Mutating a nanobody against mycobacterial 8-amino-7-oxononanoate synthase

The target, 8-amino-7-oxononanoate synthase from Mycobacterium: MEHIMDTNHSLDVIAPEAAKRRATGRPALLEHQRRMRENAALFLSLAREADIVTGDSESAPMIPCIVGSSSEALRLSDALTRRGITADPIVFPAVPEDEARLRFFVTSCHSEEQIRSIVRVLAEELTLLSAAS

The starting nanobody (VHH): EVQLVESGGGLVQPGRSLTLSCAASGSISSINNVGWYRQAPGKQRELVAAIIGGLIIYADSVKGRFTISRDNAKNSIYLQMNSLRPEDTALYYCARNFKILFREMYWGQGTQVTVSS

Backbone model:
């Protein structure tokens, strides 16, 4: 389910309009948290299947992909941006020179297809980058 | 400690076909990431084709002409090269696709493919 801005929300079940617009309490928040956790787990599972190094973070909304050198991380970030994927490069001196990484934000709004596509593109670009080494 | 050894290179004429083989020293069923790479004289090594988990990718220059495949029963990975061009002349390597943390890529001796009249 996509996030909804400040005005209205569509539902499959007819309900009083005010109740729909104000029914955002604990059940809706728990559903968003559940979807975020499921999406993060899918991302991690796919990345690990592709031998992408993600560290030990299992529940964080930010998932690292450890690349190596700062130069490699920056080039990977540029390549992903050209393909419409935003991931934050974290390089020396914020991390050691050989532990540069990209950070991905995985949200409840991502679809499974988007996550699979992101990991596919990441694996492709990382493979291309490693060939030049 | 599975080792990958390339073979099947040779001298062929433009437009012909050639199949490269990558024999593993052990079971490849647990190897999720493996690919073919090549280095032409005076150029940097480049990806040709890779198997990455359940994904297959090809370099644009070979798409439609080359096919990567694996045969787990034979512990082998293959590169079928059709419609060969002089530009495909290179030393071809079979290797796992990524650095594993703090471990460099291992490059064997490779197998030479020469496409010439």
């Amino acid at each position: 389910m996509e996030h909804i801005m400040d005005t209205n929300h569509s539902l499959d079940v007819i309900a009083p309009e005010a109740a729909k617009r104000r029914a955002t309490g604990r059940p809706a928040l728990l559903e968003h948290q559940r979807r975020m956790r499921e999406n993060a787990a899918l991302f991690l599972s796919l990345a690990r299947e592709a031998d992408i190094v993600t560290g030990d973070s299992e529940s964080a909304p930010m998932i690292p992909c450890i690349v190596g050198s700062s130069s490699e991380a920056l080039r990977l970030s540029d390549a992903l941006t050209r393909r419409g994927i935003t991931a934050d490069p974290i390089v020396f001196p914020a991390v050691p020179e050989d532990e540069a990484r990209l950070r991905f934000f995985v949200t409840s709004c991502h679809s499974e297809e988007q996550i699979r596509s992101i990991v596919r593109v990441l694996a492709e670009e990382l493979t291309l980058l490693s060939a030049a080494s | 400690e599975v080792q990958l050894v390339e073979s099947g290179g040779g001298l062929v004429q433009p437009g012909r076909s050639l199949t490269l083989s990558c024999a593993a020293s052990g079971s490849i069923s647990s190897i999720n990431n493996v690919g073919w790479y090549r280095q032409a004289p005076g150029k940097q090594r480049e990806l040709v084709a890779a198997i990455i988990g359940g994904l297959i990718i090809y370099a644009d220059s070979v798409k439609g002409r080359f096919t990567i495949s694996r045969d787990n029963a034979k512990n082998s990975i293959y590169l079928q090269m059709n419609s060969l061009r002089p530009e495909d002349t290179a030393l071809y390597y079979c290797a796992r696709n990524f650095k594993i943390l703090f471990r460099e890529m291992y490059w064997g001796q490779g197998t030479q493919v020469t496409v010439s009249s």

The starting site spans the target's C-terminal helix and the neighbouring stretch around Ala50 and Asp51. Along the helix, binder Leu55 and Ile57 of CDR2 rest on target Arg120 and Glu124, Phe98 of CDR3 covers target Leu126 and Thr127, and framework Leu47 and Tyr37 continue toward target Ala131. Binder Asn33 of CDR1 hydrogen-bonds to target Asp51 and the Ala50 backbone.

Numbering is sequential along each chain and follows no antibody scheme. All structures and outcomes here are computed, and none is measured. Each variant is compared with the baseline, the best design so far.

1. Introduced into the starting design, p.Ile52Val/p.Lys99Leu/p.Leu101Pro produces a predicted gain in binding. In CDR3, position 99 trades a salt bridge with target Glu72 for packing against target Leu126 and Thr127. Binder Pro101 lies on target Val53, Ile66 and Val67, where leucine only grazed Val53. Binder Val52 keeps target Ala50 but loses Ala123 and Thr127, while framework Tyr37 gains a hydrogen bond to target Ser130. Burying more nonpolar surface under CDR3 probably outweighs the losses. All three mutations enter the baseline.

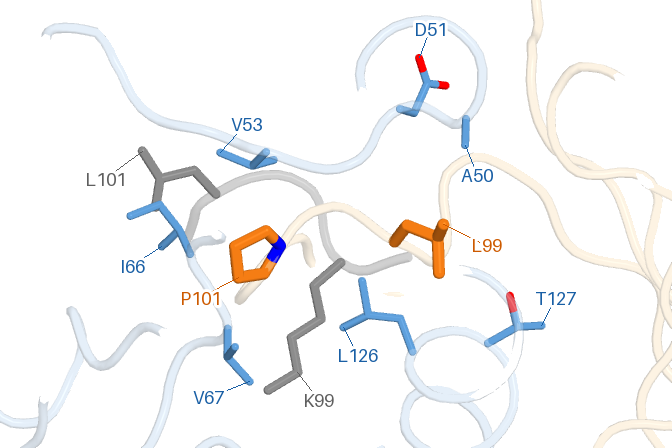
Mutations p.Lys99Leu/p.Leu101Pro (old side chains gray, new orange) near target Val53, Ile66, Val67, Leu126 and Thr127 (blue), with the old binder laid onto the new pose. Each close-up shows one of several predicted models, with close polar atoms joined by dashes; only those that persist from model to model count as bonds in the text.

2. With p.Val52Phe/p.Gly53Arg/p.Leu99Thr present, the binder's hold is expected to loosen. In CDR2, Phe52 still packs only against target Ala50, and Arg53 merely brushes target Glu49. Binder Thr99 hydrogen-bonds to the backbone of target Ala50 and Asp51 and keeps Leu126, but gives up Thr127. The new polar bonds may not repay the lost leucine packing. The baseline stands.

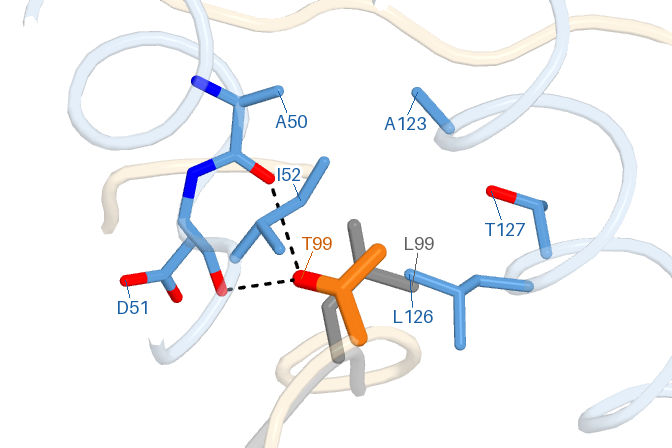
Mutation p.Leu99Thr beside target Ala50, Asp51, Leu126 and Thr127.

3. For p.Val52Trp/p.Pro101Asn, the prediction is greatly reduced binding. No reliable pose emerges, so the new contacts are unknown. Tryptophan may be too bulky where binder Val52 meets target Ala50, and asparagine puts an amide where proline covered the target's nonpolar Val53, Ile66 and Val67. Neither is kept.

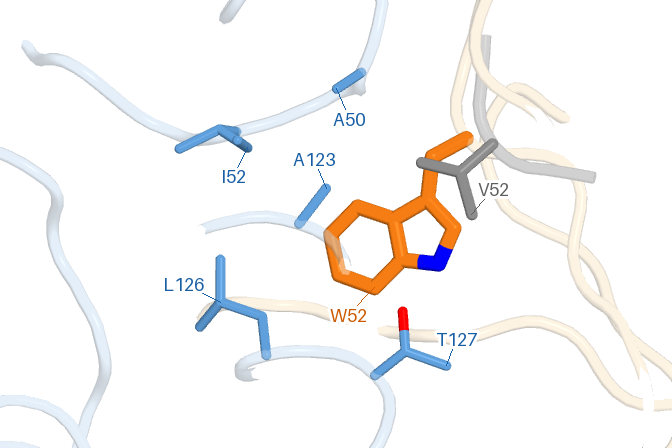
Mutation p.Val52Trp with target Ala50, Ala123 and Thr127.

4. The variant p.Asn33Gly/p.Ile57Leu/p.Phe98Trp is flagged for a large predicted loss of affinity. Its placement is uncertain. Glycine removes the side chain that bonded to target Ala50 and Asp51, tryptophan enlarges the ring against target Thr127, and leucine reshapes the contact with target Glu124. Their effects cannot be separated, and the baseline stays.

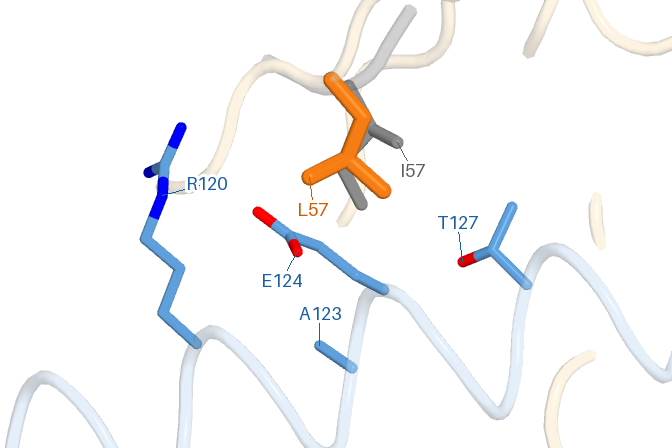
Mutation p.Ile57Leu with target Arg120, Ala123, Glu124 and Thr127.

5. Introduced into the baseline, p.Val52Thr/p.Leu55Thr/p.Leu99Tyr produces a large computed loss in binding. There is no trustworthy complex to inspect. The threonines add hydroxyls where aliphatic side chains met target Ala50 and Arg120, and tyrosine may not fit the space leucine fills beside target Leu126 and Thr127. None is retained.

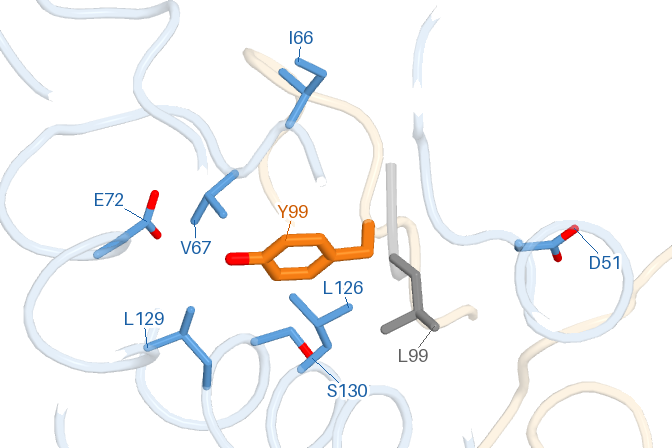
Mutation p.Leu99Tyr among target Ile66, Glu72, Leu126 and Leu129.

6. With p.Asn32Gln/p.Ile57Val/p.Met105Ile in place, the modelled grip loosens. In CDR1, Gln32 still touches target Asp51 but loses asparagine's hydrogen bond to it, perhaps because the extra methylene misplaces the amide. Binder Val57 stays on target Glu124, and position 105 in CDR3 loses only a glancing contact with target Ser133. The baseline is unchanged.

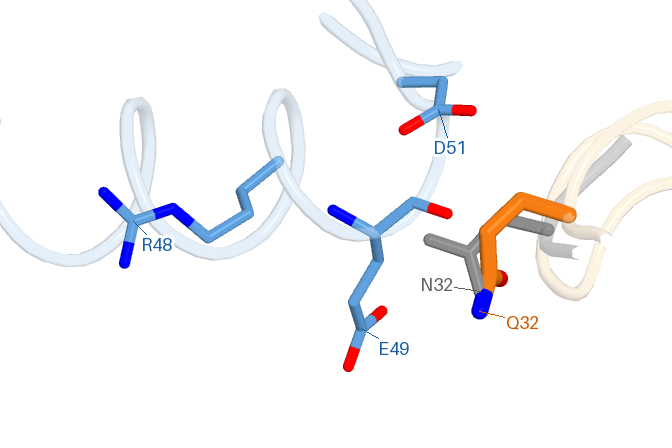
Mutation p.Asn32Gln beside target Arg48, Glu49 and Asp51.

7. The predicted call on p.Gly53Arg/p.Ile57Asn is much weaker binding. Without a dependable pose, the cause stays open. Binder Gly53 lies close to target Glu49 and Ala50, where arginine may be awkward despite its complementary charge, and asparagine removes the nonpolar side chain resting on target Glu124. Both are dropped.

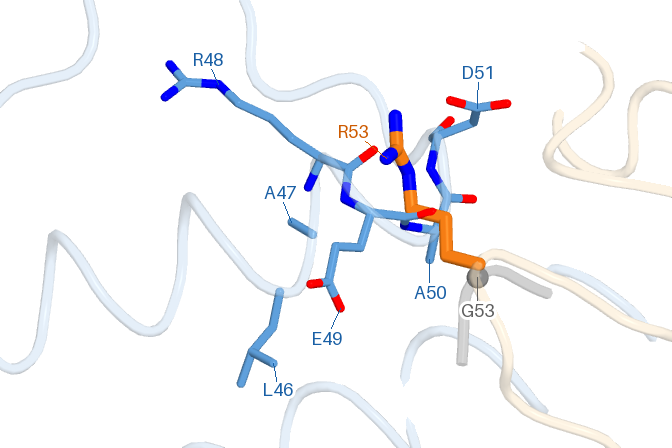
Mutation p.Gly53Arg near target Glu49 and Ala50, with the variant laid onto the earlier design's pose.

8. The variant p.Phe98Asn/p.Leu99Glu/p.Phe102Gly registers a predicted affinity loss. The pose shifts as CDR3 sheds its hydrophobic side chains. Binder positions 98 and 99 leave target Leu126 and Thr127, with Asn98 just grazing target Asp51 and Glu99 lying on target Val53. Binder Gly102 makes a backbone hydrogen bond to target Ser130, apparently a poor exchange for the ring's packing against target Gly68, Ser69 and Asp98. The baseline stands.

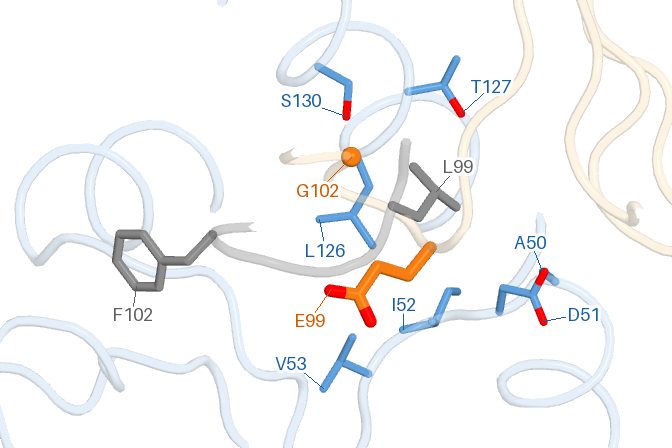
Mutations p.Leu99Glu/p.Phe102Gly with target Val53, Leu126, Thr127 and Ser130.

9. Added to the baseline, p.Leu55Val/p.Ile56Leu/p.Ile100Glu produces essentially no net change in predicted binding. Binder Val55 still meets target Arg120, to which the backbone of binder Leu56 now hydrogen-bonds, and binder Glu100 sits more fully against target Val53. Elsewhere, contacts with target Thr127 and Ser130 pass between binder residues. Gains and losses seem to cancel, and nothing is carried forward.

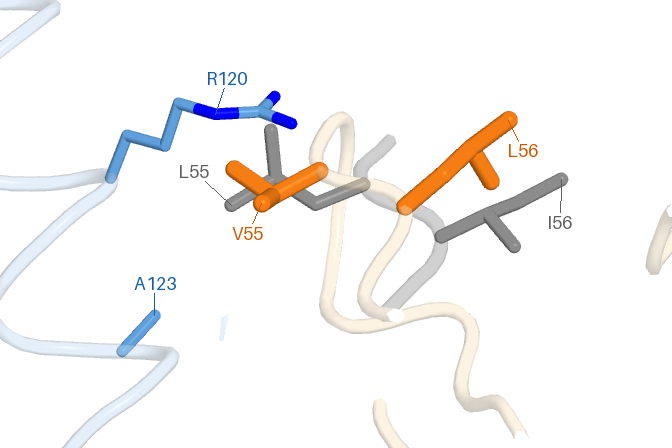
Mutations p.Leu55Val/p.Ile56Leu beside target Arg120 and Ala123.

10. With p.Asn33His/p.Phe98His/p.Met105Thr present, the hold is expected to loosen sharply. The binder cannot be placed with confidence. Histidine may fail to reproduce the bonds from binder Asn33 to target Ala50 and Asp51, and at position 98 it offers target Thr127 a more polar ring. Binder Met105 had little contact to lose. The variant is set aside.

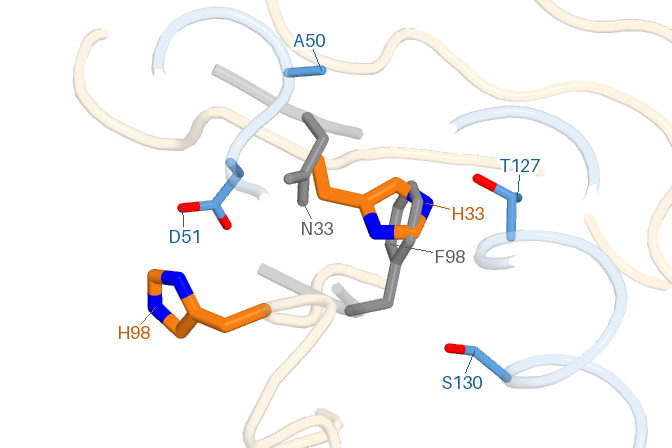
Mutations p.Asn33His/p.Phe98His with target Ala50, Asp51, Thr127 and Ser130.

11. For p.Asn32Asp/p.Asn33Phe/p.Ile56Asp, the computed verdict is far weaker binding. The geometry is unresolved, but in the baseline both CDR1 asparagines hydrogen-bond to target Asp51. Aspartate would be expected to repel that carboxylate, and phenylalanine has no side-chain donor. Binder Ile56 only skimmed target Arg120, so its replacement is harder to judge. None is kept.

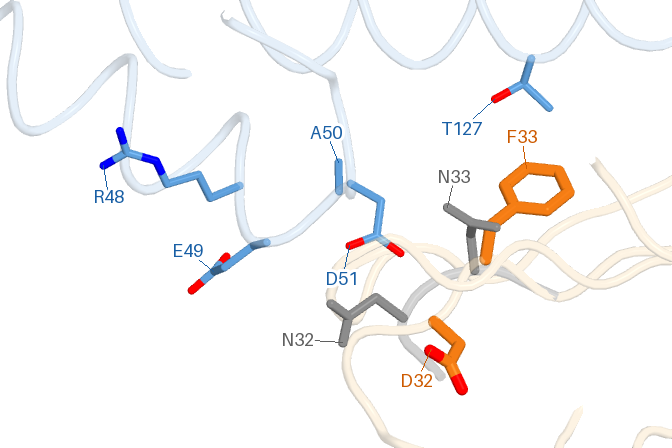
Mutations p.Asn32Asp/p.Asn33Phe near target Glu49, Ala50 and Asp51, with the variant laid onto the earlier design's pose.

12. The variant p.Leu55Phe/p.Phe98Ser is flagged for a large predicted gain in affinity. Where leucine reached only target Arg120, binder Phe55 also contacts target Leu46 and Val119, apparently filling a hydrophobic patch between helices. Binder Ser98 gives up packing on target Thr127 and hydrogen-bonds through its backbone to target Ser130. Binder Asn32 gains a bond to the target Glu49 backbone, while binder Asn33 and Tyr37 lose theirs to target Asp51 and Ser130, respectively. Neither mutation can take sole credit, and both join the baseline.

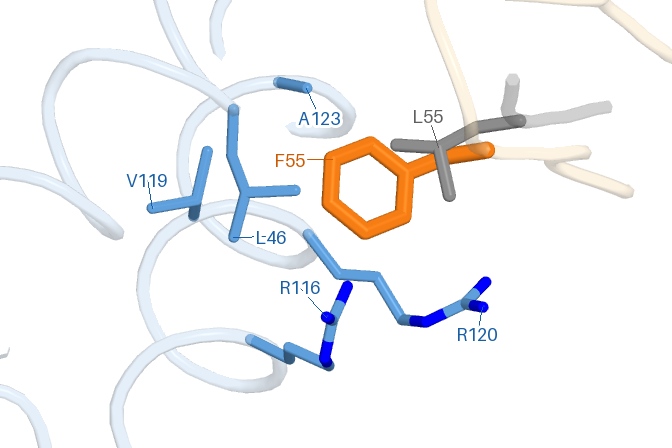
Mutation p.Leu55Phe among target Leu46, Val119, Arg120 and Ala123.

13. Introduced into this baseline, p.Phe55Leu/p.Ser98Asp/p.Pro101Asn produces a large predicted loss in binding. The pose shifts. Binder Leu55 cannot reach target Leu46 or Val119, binder Asp98 loses the bond to target Ser130, and binder Leu99 leaves target Ile52 and Leu126. Binder Asn101 does hydrogen-bond to the backbone of target Val53 and Ile66, but this seems insufficient compensation. The baseline stays.

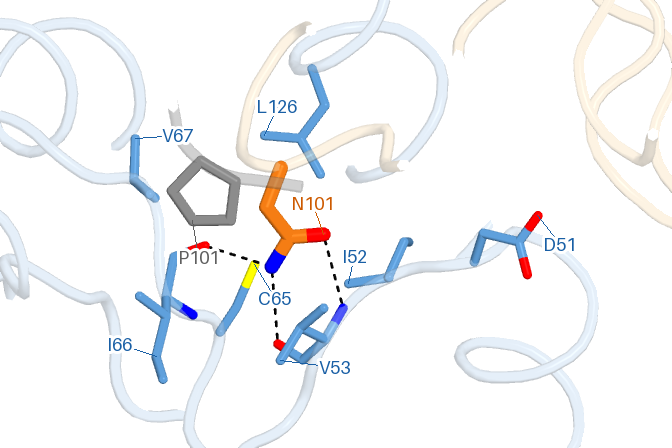
Mutation p.Pro101Asn near target Ile52, Val53 and Ile66, with the old binder laid onto the new pose.

14. With p.Ile57Lys/p.Leu99Gln/p.Met105Phe in place, the modelled hold weakens. Binder Lys57 lies along target Glu124 and Leu128 but brings its positive charge near target Arg83. Binder Gln99 abandons target Ile52 and Leu126 for Asp51. Repulsion and lost hydrophobic burial plausibly outweigh the new contact between binder Phe105 and target Ser130. These mutations are dropped.

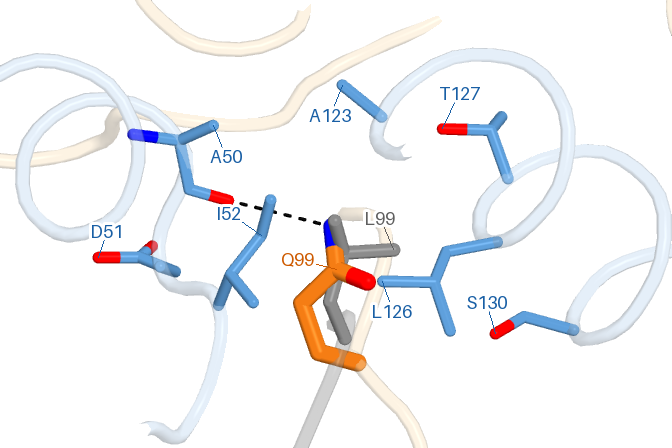
Mutation p.Leu99Gln with target Asp51, Ile52 and Leu126.

15. The prediction for p.Asn32Arg/p.Asn33Glu/p.Leu99Arg is sharply reduced binding. CDR1 loses its hydrogen bonds to target Glu49, Ala50 and Asp51. Both arginines touch target Asp51 without forming a salt bridge, binder position 99 leaves target Ile52 and Leu126, and binder Pro101 lifts off the target strand from Ile66 to Gly68. Opposite charge alone seems no substitute for fit. The baseline stands.

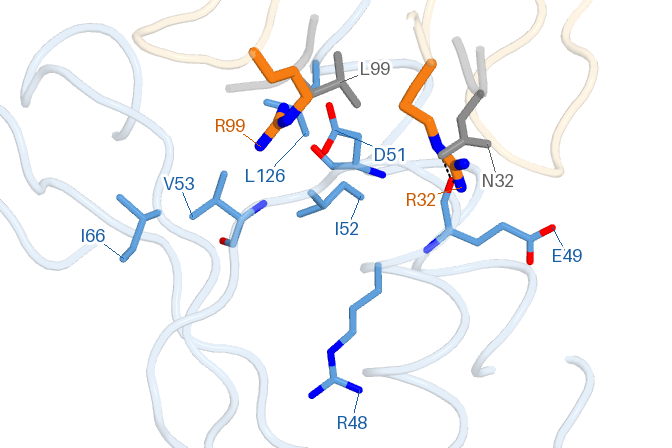
Mutations p.Asn32Arg/p.Leu99Arg with target Glu49, Asp51, Ile52 and Leu126.

16. The variant p.Gly54Pro/p.Ile57Leu/p.Met105Asn registers a predicted affinity gain. In CDR2, Pro54 presses against target Leu46 and Glu49, where glycine hardly made contact, and Leu57 adds target Arg120 to the existing Glu124 contact. Binder Asn105 turns a faint touch on target Ser130 into a hydrogen bond. Binder Phe55 also gains target Ala123, although binder Leu99 loses target Ile52. Leu57 appeared in the much weaker variant 4 as well, so its companions probably matter. All three mutations are kept.

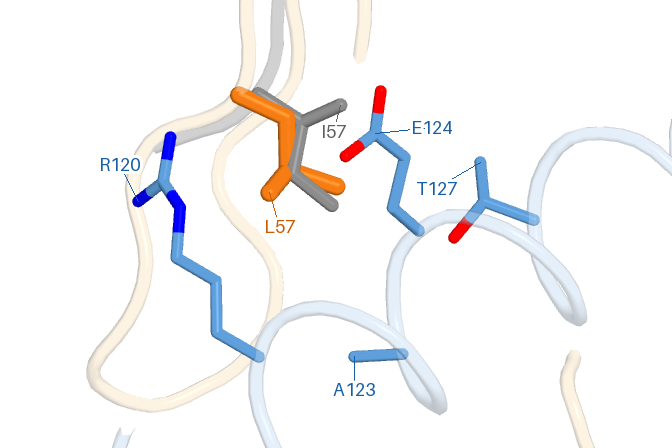
Mutation p.Ile57Leu beside target Arg120, Ala123, Glu124 and Thr127.

The best design overall is variant 16, which also carries the mutations of variants 1 and 12. It is predicted to bind far better than the start, with a confidently modelled interface.

Its sequence: EVQLVESGGGLVQPGRSLTLSCAASGSISSINNVGWYRQAPGKQRELVAAIVGPFILYADSVKGRFTISRDNAKNSIYLQMNSLRPEDTALYYCARNSLIPFRENYWGQGTQVTVSS

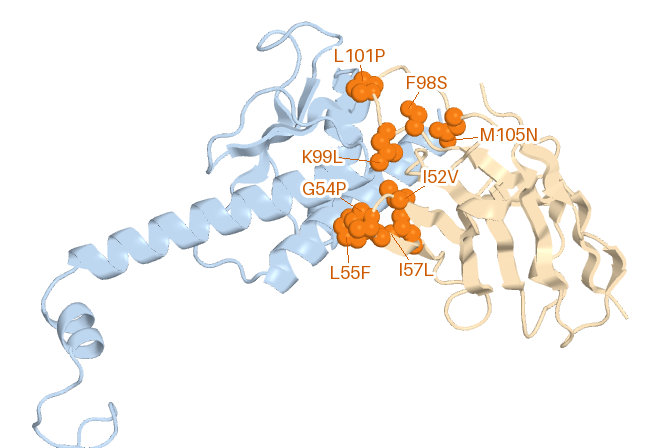
The whole final complex, with the target pale blue, the binder pale orange and side chains that differ from the start as orange spheres.

The predictions favor hydrophobic packing from CDR2 and CDR3, bordered by short, neutral hydrogen-bonding groups. Because mutations always come in combinations, each positional preference is an inference. In CDR2, an aromatic ring at 55 suits target Leu46, Val119, Arg120 and Ala123, flanked by proline at binder position 54 and leucine or isoleucine at 57. In CDR3, Leu99 covers target Leu126, Pro101 fits against target Val53 and the Ile66 to Gly68 strand, and Phe102 extends to target Gly68 and Asp98.

At the polar edges, the predictions favor asparagines at binder positions 32 and 33, facing target Glu49 to Asp51. They also favor serine at binder position 98 and asparagine at 105, both bonding to target Ser130, the serine through its backbone.

They disfavor polar or charged replacements for binder Leu99, asparagine in place of Pro101, replacing the CDR1 asparagines, and a positive charge at binder position 57 near target Arg83. On this surface, new hydrogen bonds do not appear to make up for displacing binder Leu99 or Pro101.